# Fitting a minibinder to the helices of FliJ

The surface covered by this binder ran along the N-terminal helix of the flagellar protein FliJ from Thermodesulfobacteriota and reached onto a second helical stretch. It mixed hydrophobic side chains with polar ones, many of them basic. The binder, a 76-residue miniprotein, laid a beta sheet across it.

Target sequence: MSIRLLAIELYRAQKKVHTLSDQLENAAIKEKERLRGELRAAEAECRQLRRMIDAQKESAEDRVVFNRFLSGK

Starting binder: SLADRFRVLDVVEIRDRGRTYRLYTLRDRAGRFYAALVDVERPDEILQVFAASDGEPIPPSEETYAALLAAIRAAQ

Predicted starting complex, target first:
């Protein structure tokens, strides 16, 4: 896994969180519940990606799971 | 100042092949997102800048590069 590919994926995930946070701040009441759900999902994605990156140096199994995550979109 | 053109939003450490990198996610005053990949052992340079549009690597202008680097140093 190239460091640049990891960086791109992490950046995209973090950008999504910040974009959704901005949208939620400005959203009509009807949309806020949906946007909160989307934001929670995006935040969870960021946390999972960070955990997989933190763990990858010590485990071949974690690297396999990480590769499936990226491949499985 | 130059460090005020960008705000650091996130910093993530990435270990790869025995080296430590940091990915900084930043936003300019217009709300555009950037990221900067830095080797911790070479903090005076940015290895790669990623722009707002689709995360494509870009060559920033000298002014943008200097401003990004200033913001990163201020966040350390």
């Amino acid at each position: 896994m190239s460091i640049r590919l990891l960086a791109i994926e992490l950046y995209r995930a973090q950008k999504k969180v910040h974009t959704l946070s901005d949208q939620l701040e400005n959203a009509a009441i009807k949309e806020k519940e949906r946007l909160r759900g989307e934001l929670r999902a995006a935040e969870a994605e960021c946390r999972q990606l960070r955990r997989m990156i933190d763990a990858q140096k010590e485990s071949a199994e974690d690297r396999v799971v990480f590769n499936r995550f990226l491949s499985g979109k | 100042s130059l460090a005020d053109r960008f705000r650091v939003l996130d910093v993530v450490e990435i270990r790869d092949r025995g080296r430590t990198y940091r990915l900084y996610t930043l936003r300019d005053r217009a709300g555009r997102f950037y990221a900067a990949l830095v080797d911790v052992e070479r903090p005076d340079e940015i290895l790669q800048v990623f722009a707002a549009s689709d995360g494509e690597p870009i060559p920033p202008s000298e002014e943008t590069y200097a401003a990004l680097l200033a913001a990163i140093r201020a966040a350390q």

All structures and effects were computed predictions, with nothing measured in a lab. Each design was compared with the parent sequence, meaning the best one up to that point. Target residues are labelled as such below, and all others belong to the binder.

## The aromatic face of the sheet

The first design combined Y21->W, F50->Y and G55->F. Y21 had rested against target I3 and F50 against target A7, I8 and Y11, while G55 grazed target I8 and Y11. The set was predicted to be deleterious. No reliable pose emerged, so crowding by the three larger side chains was only a possible explanation.

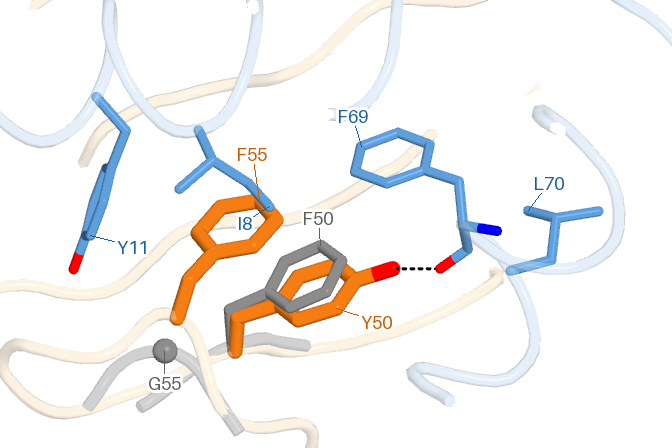
F50->Y and G55->F near target I8, Y11, F69 and L70, with the old binder overlaid on the new pose, old side chains gray, new ones orange and target residues blue. Here and below, any dashes link polar atoms that lie close in one sampled model; the text goes by what most predictions agree on, which may be fewer bonds.

F33->R and F50->I replaced two rings, the first touching target Y11, K15 and H18, the second target A7, I8 and Y11. The predicted effect was neutral. I50 kept the same partners and R33 retained target Y11 and H18, suggesting that neither ring was essential. Elsewhere, contacts were gained at target R4 and lost at target Q14 and H18.

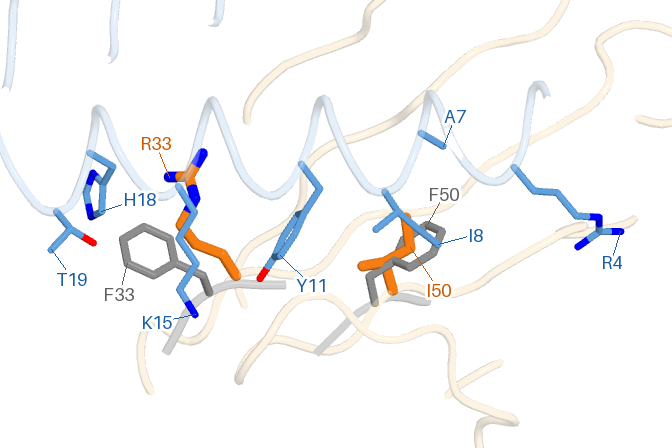
F33->R and F50->I among target A7, I8, Y11, K15 and H18.

## The first strand and the loop across the sheet

R15->A shortened a residue whose backbone hydrogen-bonded to target Q56. This substitution was predicted to be beneficial and entered the parent sequence. A15 settled against target K57, so removing a positive charge near that lysine may have eased repulsion.

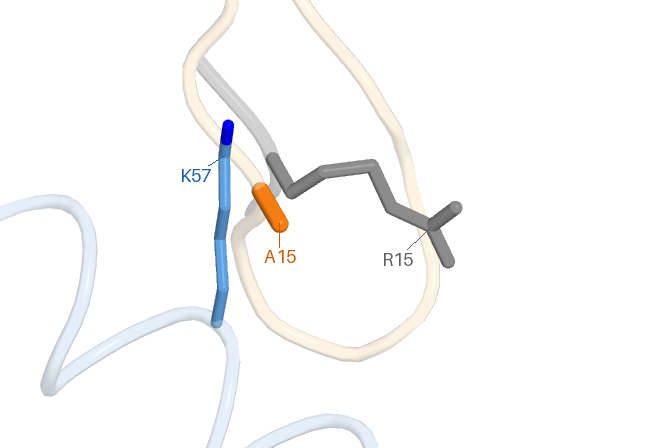
R15->A beside target K57.

Next came D10->N, D54->F and P57->M. D10, on the first strand, had touched target Q14 and hydrogen-bonded to target H18. Loop residue D54 skimmed target I8 and R12, and P57 had no steady partner. The prediction was strongly deleterious. The binder could not be placed with confidence, leaving the cause unresolved.

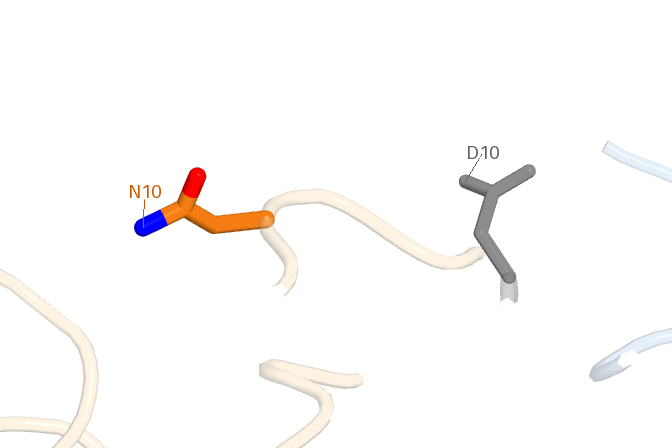
D10->N, with the old binder overlaid on the new pose.

A52->G removed a methyl group from a loop residue that only brushed target Y11. It was predicted to be strongly deleterious. There was no dependable pose to explain why, although glycine may have loosened the loop in this particular sequence.

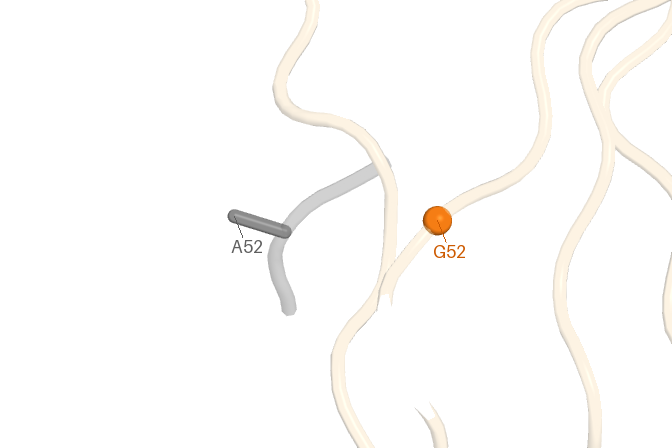
A52->G, with the old binder superimposed on the new pose.

Another design joined D10->N with Q48->E and A51->Y. D10 had engaged target Q14 and H18, while on the fourth strand Q48 hydrogen-bonded to target R4 and A51 lightly met target Y11. Together they were predicted to be deleterious. The binder's placement was uncertain, and no single substitution could be blamed.

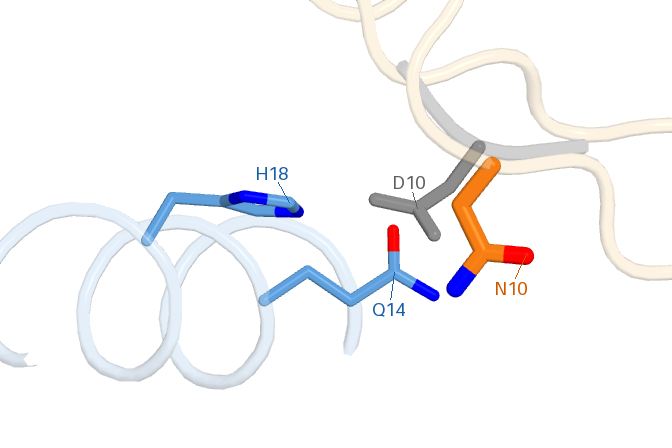
D10->N beside target Q14 and H18.

Q48->Y and A52->G changed the glutamine bonded to target R4 and the alanine brushing target Y11. The pair was predicted to be strongly beneficial, and both were carried forward. Y48 lay against target R4, and the G52 backbone hydrogen-bonded to target Y11. Salt bridges also appeared from D10 to target R50 and from E13 to target K57.

Since A52->G alone had fared badly, the tyrosine made the difference, perhaps by giving the arginine a broad ring to lie on and anchoring the sheet. Whether the glycine helped remained unknown, because Q48->Y was never tried without it.

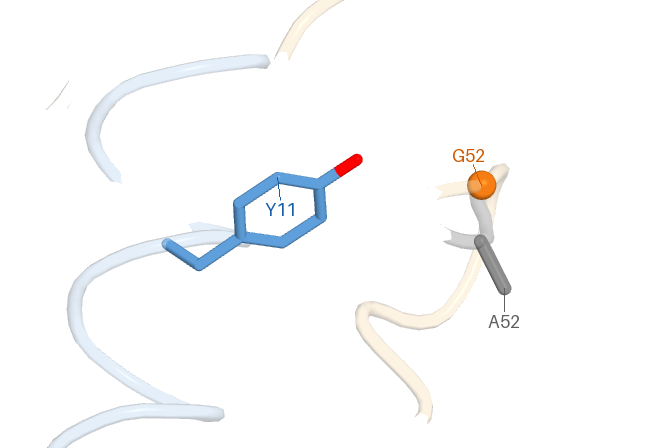
A52->G next to target Y11.

D10->N was then made alone, removing the charge from a residue that touched target Q14, hydrogen-bonded to target H18 and paired with target R50. The computed effect was strongly deleterious. N10 hydrogen-bonded to target Q14 and R50, but the salt bridge and the histidine bond were gone. This parent sequence probably depended on one or both.

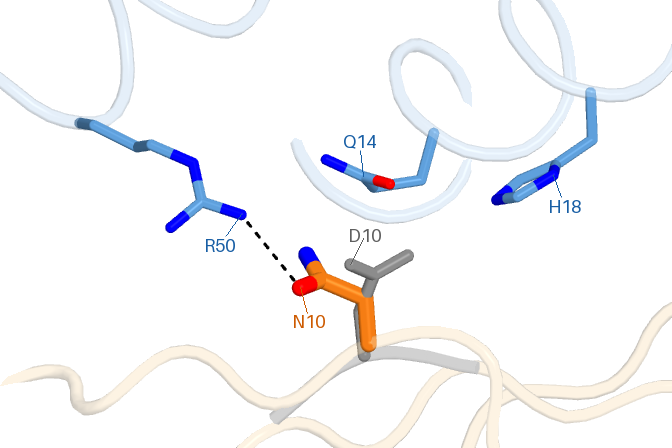
D10->N with target Q14, H18 and R50.

## The middle strands and the target's N-terminus

T25->S, L37->I and G55->V came together. T25 had hydrogen-bonded to target Q14 and leaned on it, L37 touched target I3, and G55 lay at the fringe of target I8 and Y11. This design was predicted to be strongly deleterious. It gave no trustworthy pose, so contacts could not account for the result.

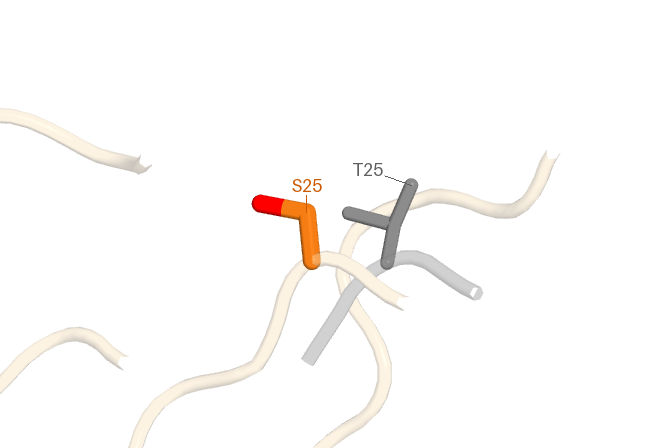
T25->S, with the old binder overlaid on the new pose.

D16->M, L23->V and S53->D were spread along the target helix. D16 had sat against target I3, L23 covered target A7 and L10, and S53 scarcely reached target K15. Predicted to be beneficial, the trio became part of the parent sequence. M16 touched target S2 and I3, V23 kept the leucine's partners, and D53 formed a salt bridge with target K15, although E13 lost its bridge to target K57. A nonpolar neighbor for the isoleucine and an acid for the lysine both made chemical sense, but their shares could not be separated.

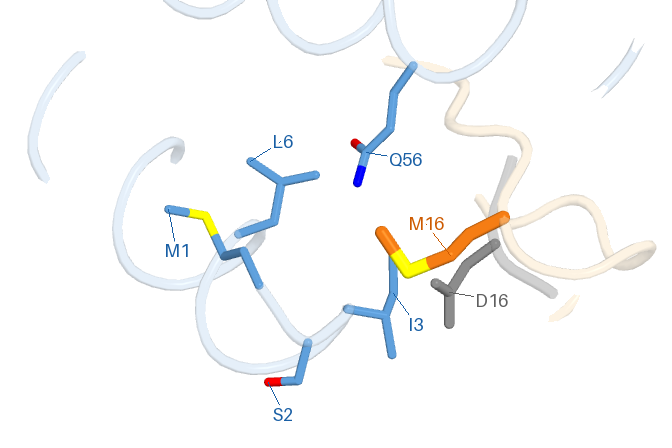
D16->M near target M1, S2, I3, L6 and Q56.

The next design carried D10->E, M16->D and P57->F. In the new parent sequence D10 touched only target Q14, M16 covered target S2 and I3, and P57 grazed target R4 and I8. The outcome was predicted to be deleterious. E10 added a hydrogen bond to target H18 and F57 made little contact, while D16 lost target S2. Putting a charge back beside target I3 may have contributed.

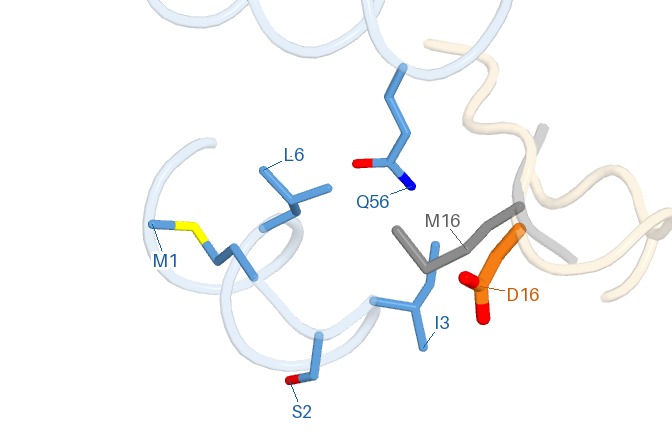
M16->D near target M1, S2, I3, L6 and Q56.

D10->N was also paired with F50->R, altering the contact with target Q14 and the ring seated on target R4, A7 and I8. The prediction came out strongly deleterious. N10 still met target Q14, but R50 of the binder only skimmed target I8 and Y11. A positive side chain probably suited this nonpolar patch poorly, especially with target R4 alongside.

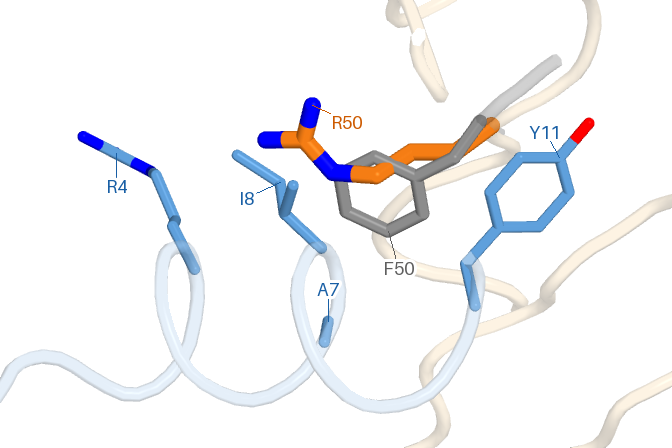
F50->R among target R4, A7, I8 and Y11.

M16->L exchanged the side chain lying on target S2 and I3. It was predicted to be neutral, and methionine stayed. L16 touched only target I3, suggesting that nonpolar cover there mattered more than reaching the serine.

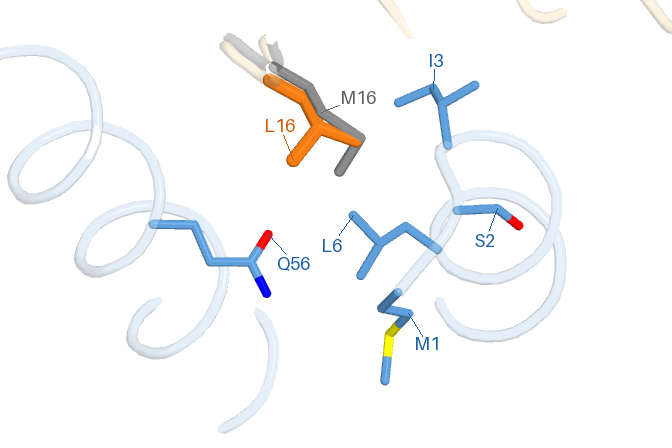
M16->L near target M1, S2, I3, L6 and Q56.

## Around the middle of the target helix

V23->W, F33->D and D54->E were tried as a set. V23 had touched target A7 and L10, F33 spanned target Y11, K15 and H18, and the D54 backbone hydrogen-bonded to target R12. Their joint effect was predicted to be deleterious. The pose shifted, with W23 also reaching target Y11 and Q14, while D33 and E54 made only glancing contact and the first strand lost packing. Either the bulky tryptophan or the short acid at position 33 could have unsettled the sheet.

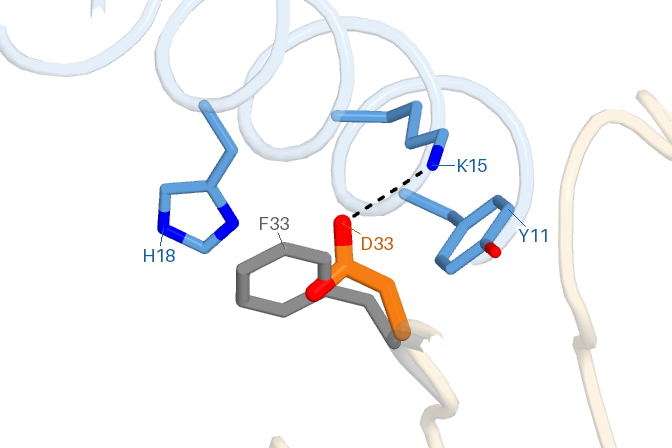
F33->D near target Y11, K15 and H18, with the old binder overlaid on the new pose.

D10->P, Y48->I and A51->L replaced residues that met target Q14, R4 and, faintly, Y11, respectively. This combination was predicted to be strongly deleterious. No credible pose was available to explain it, though proline tends to disrupt strands and isoleucine lacks the tyrosine's flat face.

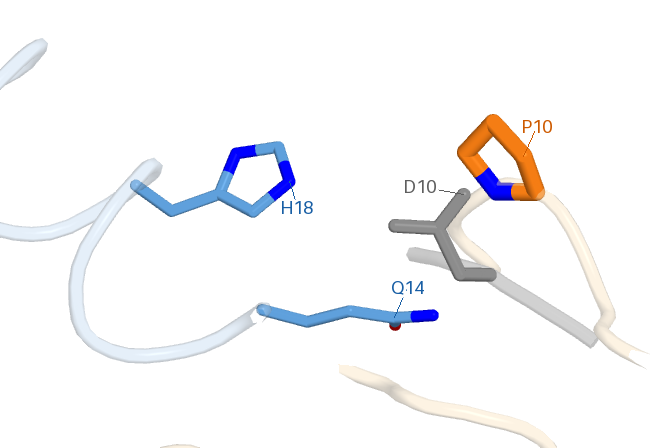
D10->P beside target Q14 and H18.

D10->N, M16->L and D54->R altered the residues touching target Q14, covering target S2 and I3, and bonding through the backbone to target R12. The design was predicted to be neutral and was not kept. N10 held target Q14, L16 held target I3 and P57 gained target R4, while R54 brought a like charge near target R12.

Asparagine may have been tolerated because D10 had no salt bridge or histidine bond to lose in this parent sequence. That pointed to F50->R as the likelier problem when it was paired with D10->N.

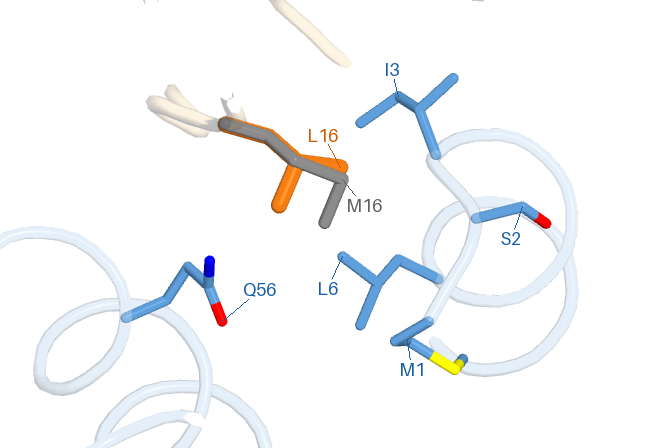
M16->L with target M1, S2, I3, L6 and Q56.

## The whole interface

The best design carried R15->A, D16->M, L23->V, Q48->Y, A52->G and S53->D. Together these were predicted to be strongly beneficial relative to the start, and the interface was modelled with confidence.

Best sequence: SLADRFRVLDVVEIAMRGRTYRVYTLRDRAGRFYAALVDVERPDEILYVFAGDDGEPIPPSEETYAALLAAIRAAQ

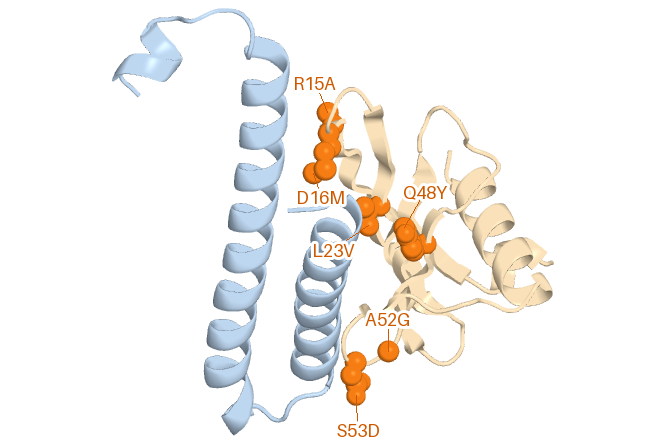
The whole complex, with the target pale blue, the binder pale orange and side chains that differ from the start as orange spheres.

The predictions favored a largely nonpolar sheet over target I3, L6, A7, I8 and L10, supplied by V12, I14, Y21, V23, L37 and F50, with methionine or leucine at position 16. They also favored tyrosine at 48 against target R4 and alanine at 15 beside target K57. Position 50 accepted phenylalanine or isoleucine, and position 33 a side chain long enough to reach target Y11 and H18. Around this core, the best design placed D10 and T25 at target Q14 and matched charges, with D53 facing target K15 and R27 facing target D22.

The clearest things to avoid were glycine at 52 without tyrosine at 48, and asparagine at 10 where the aspartate bridged to target R50. Arginine at 50, aspartate at 16 or 33 and proline at 10 also looked unfavorable, though each of those substitutions was tested only alongside others.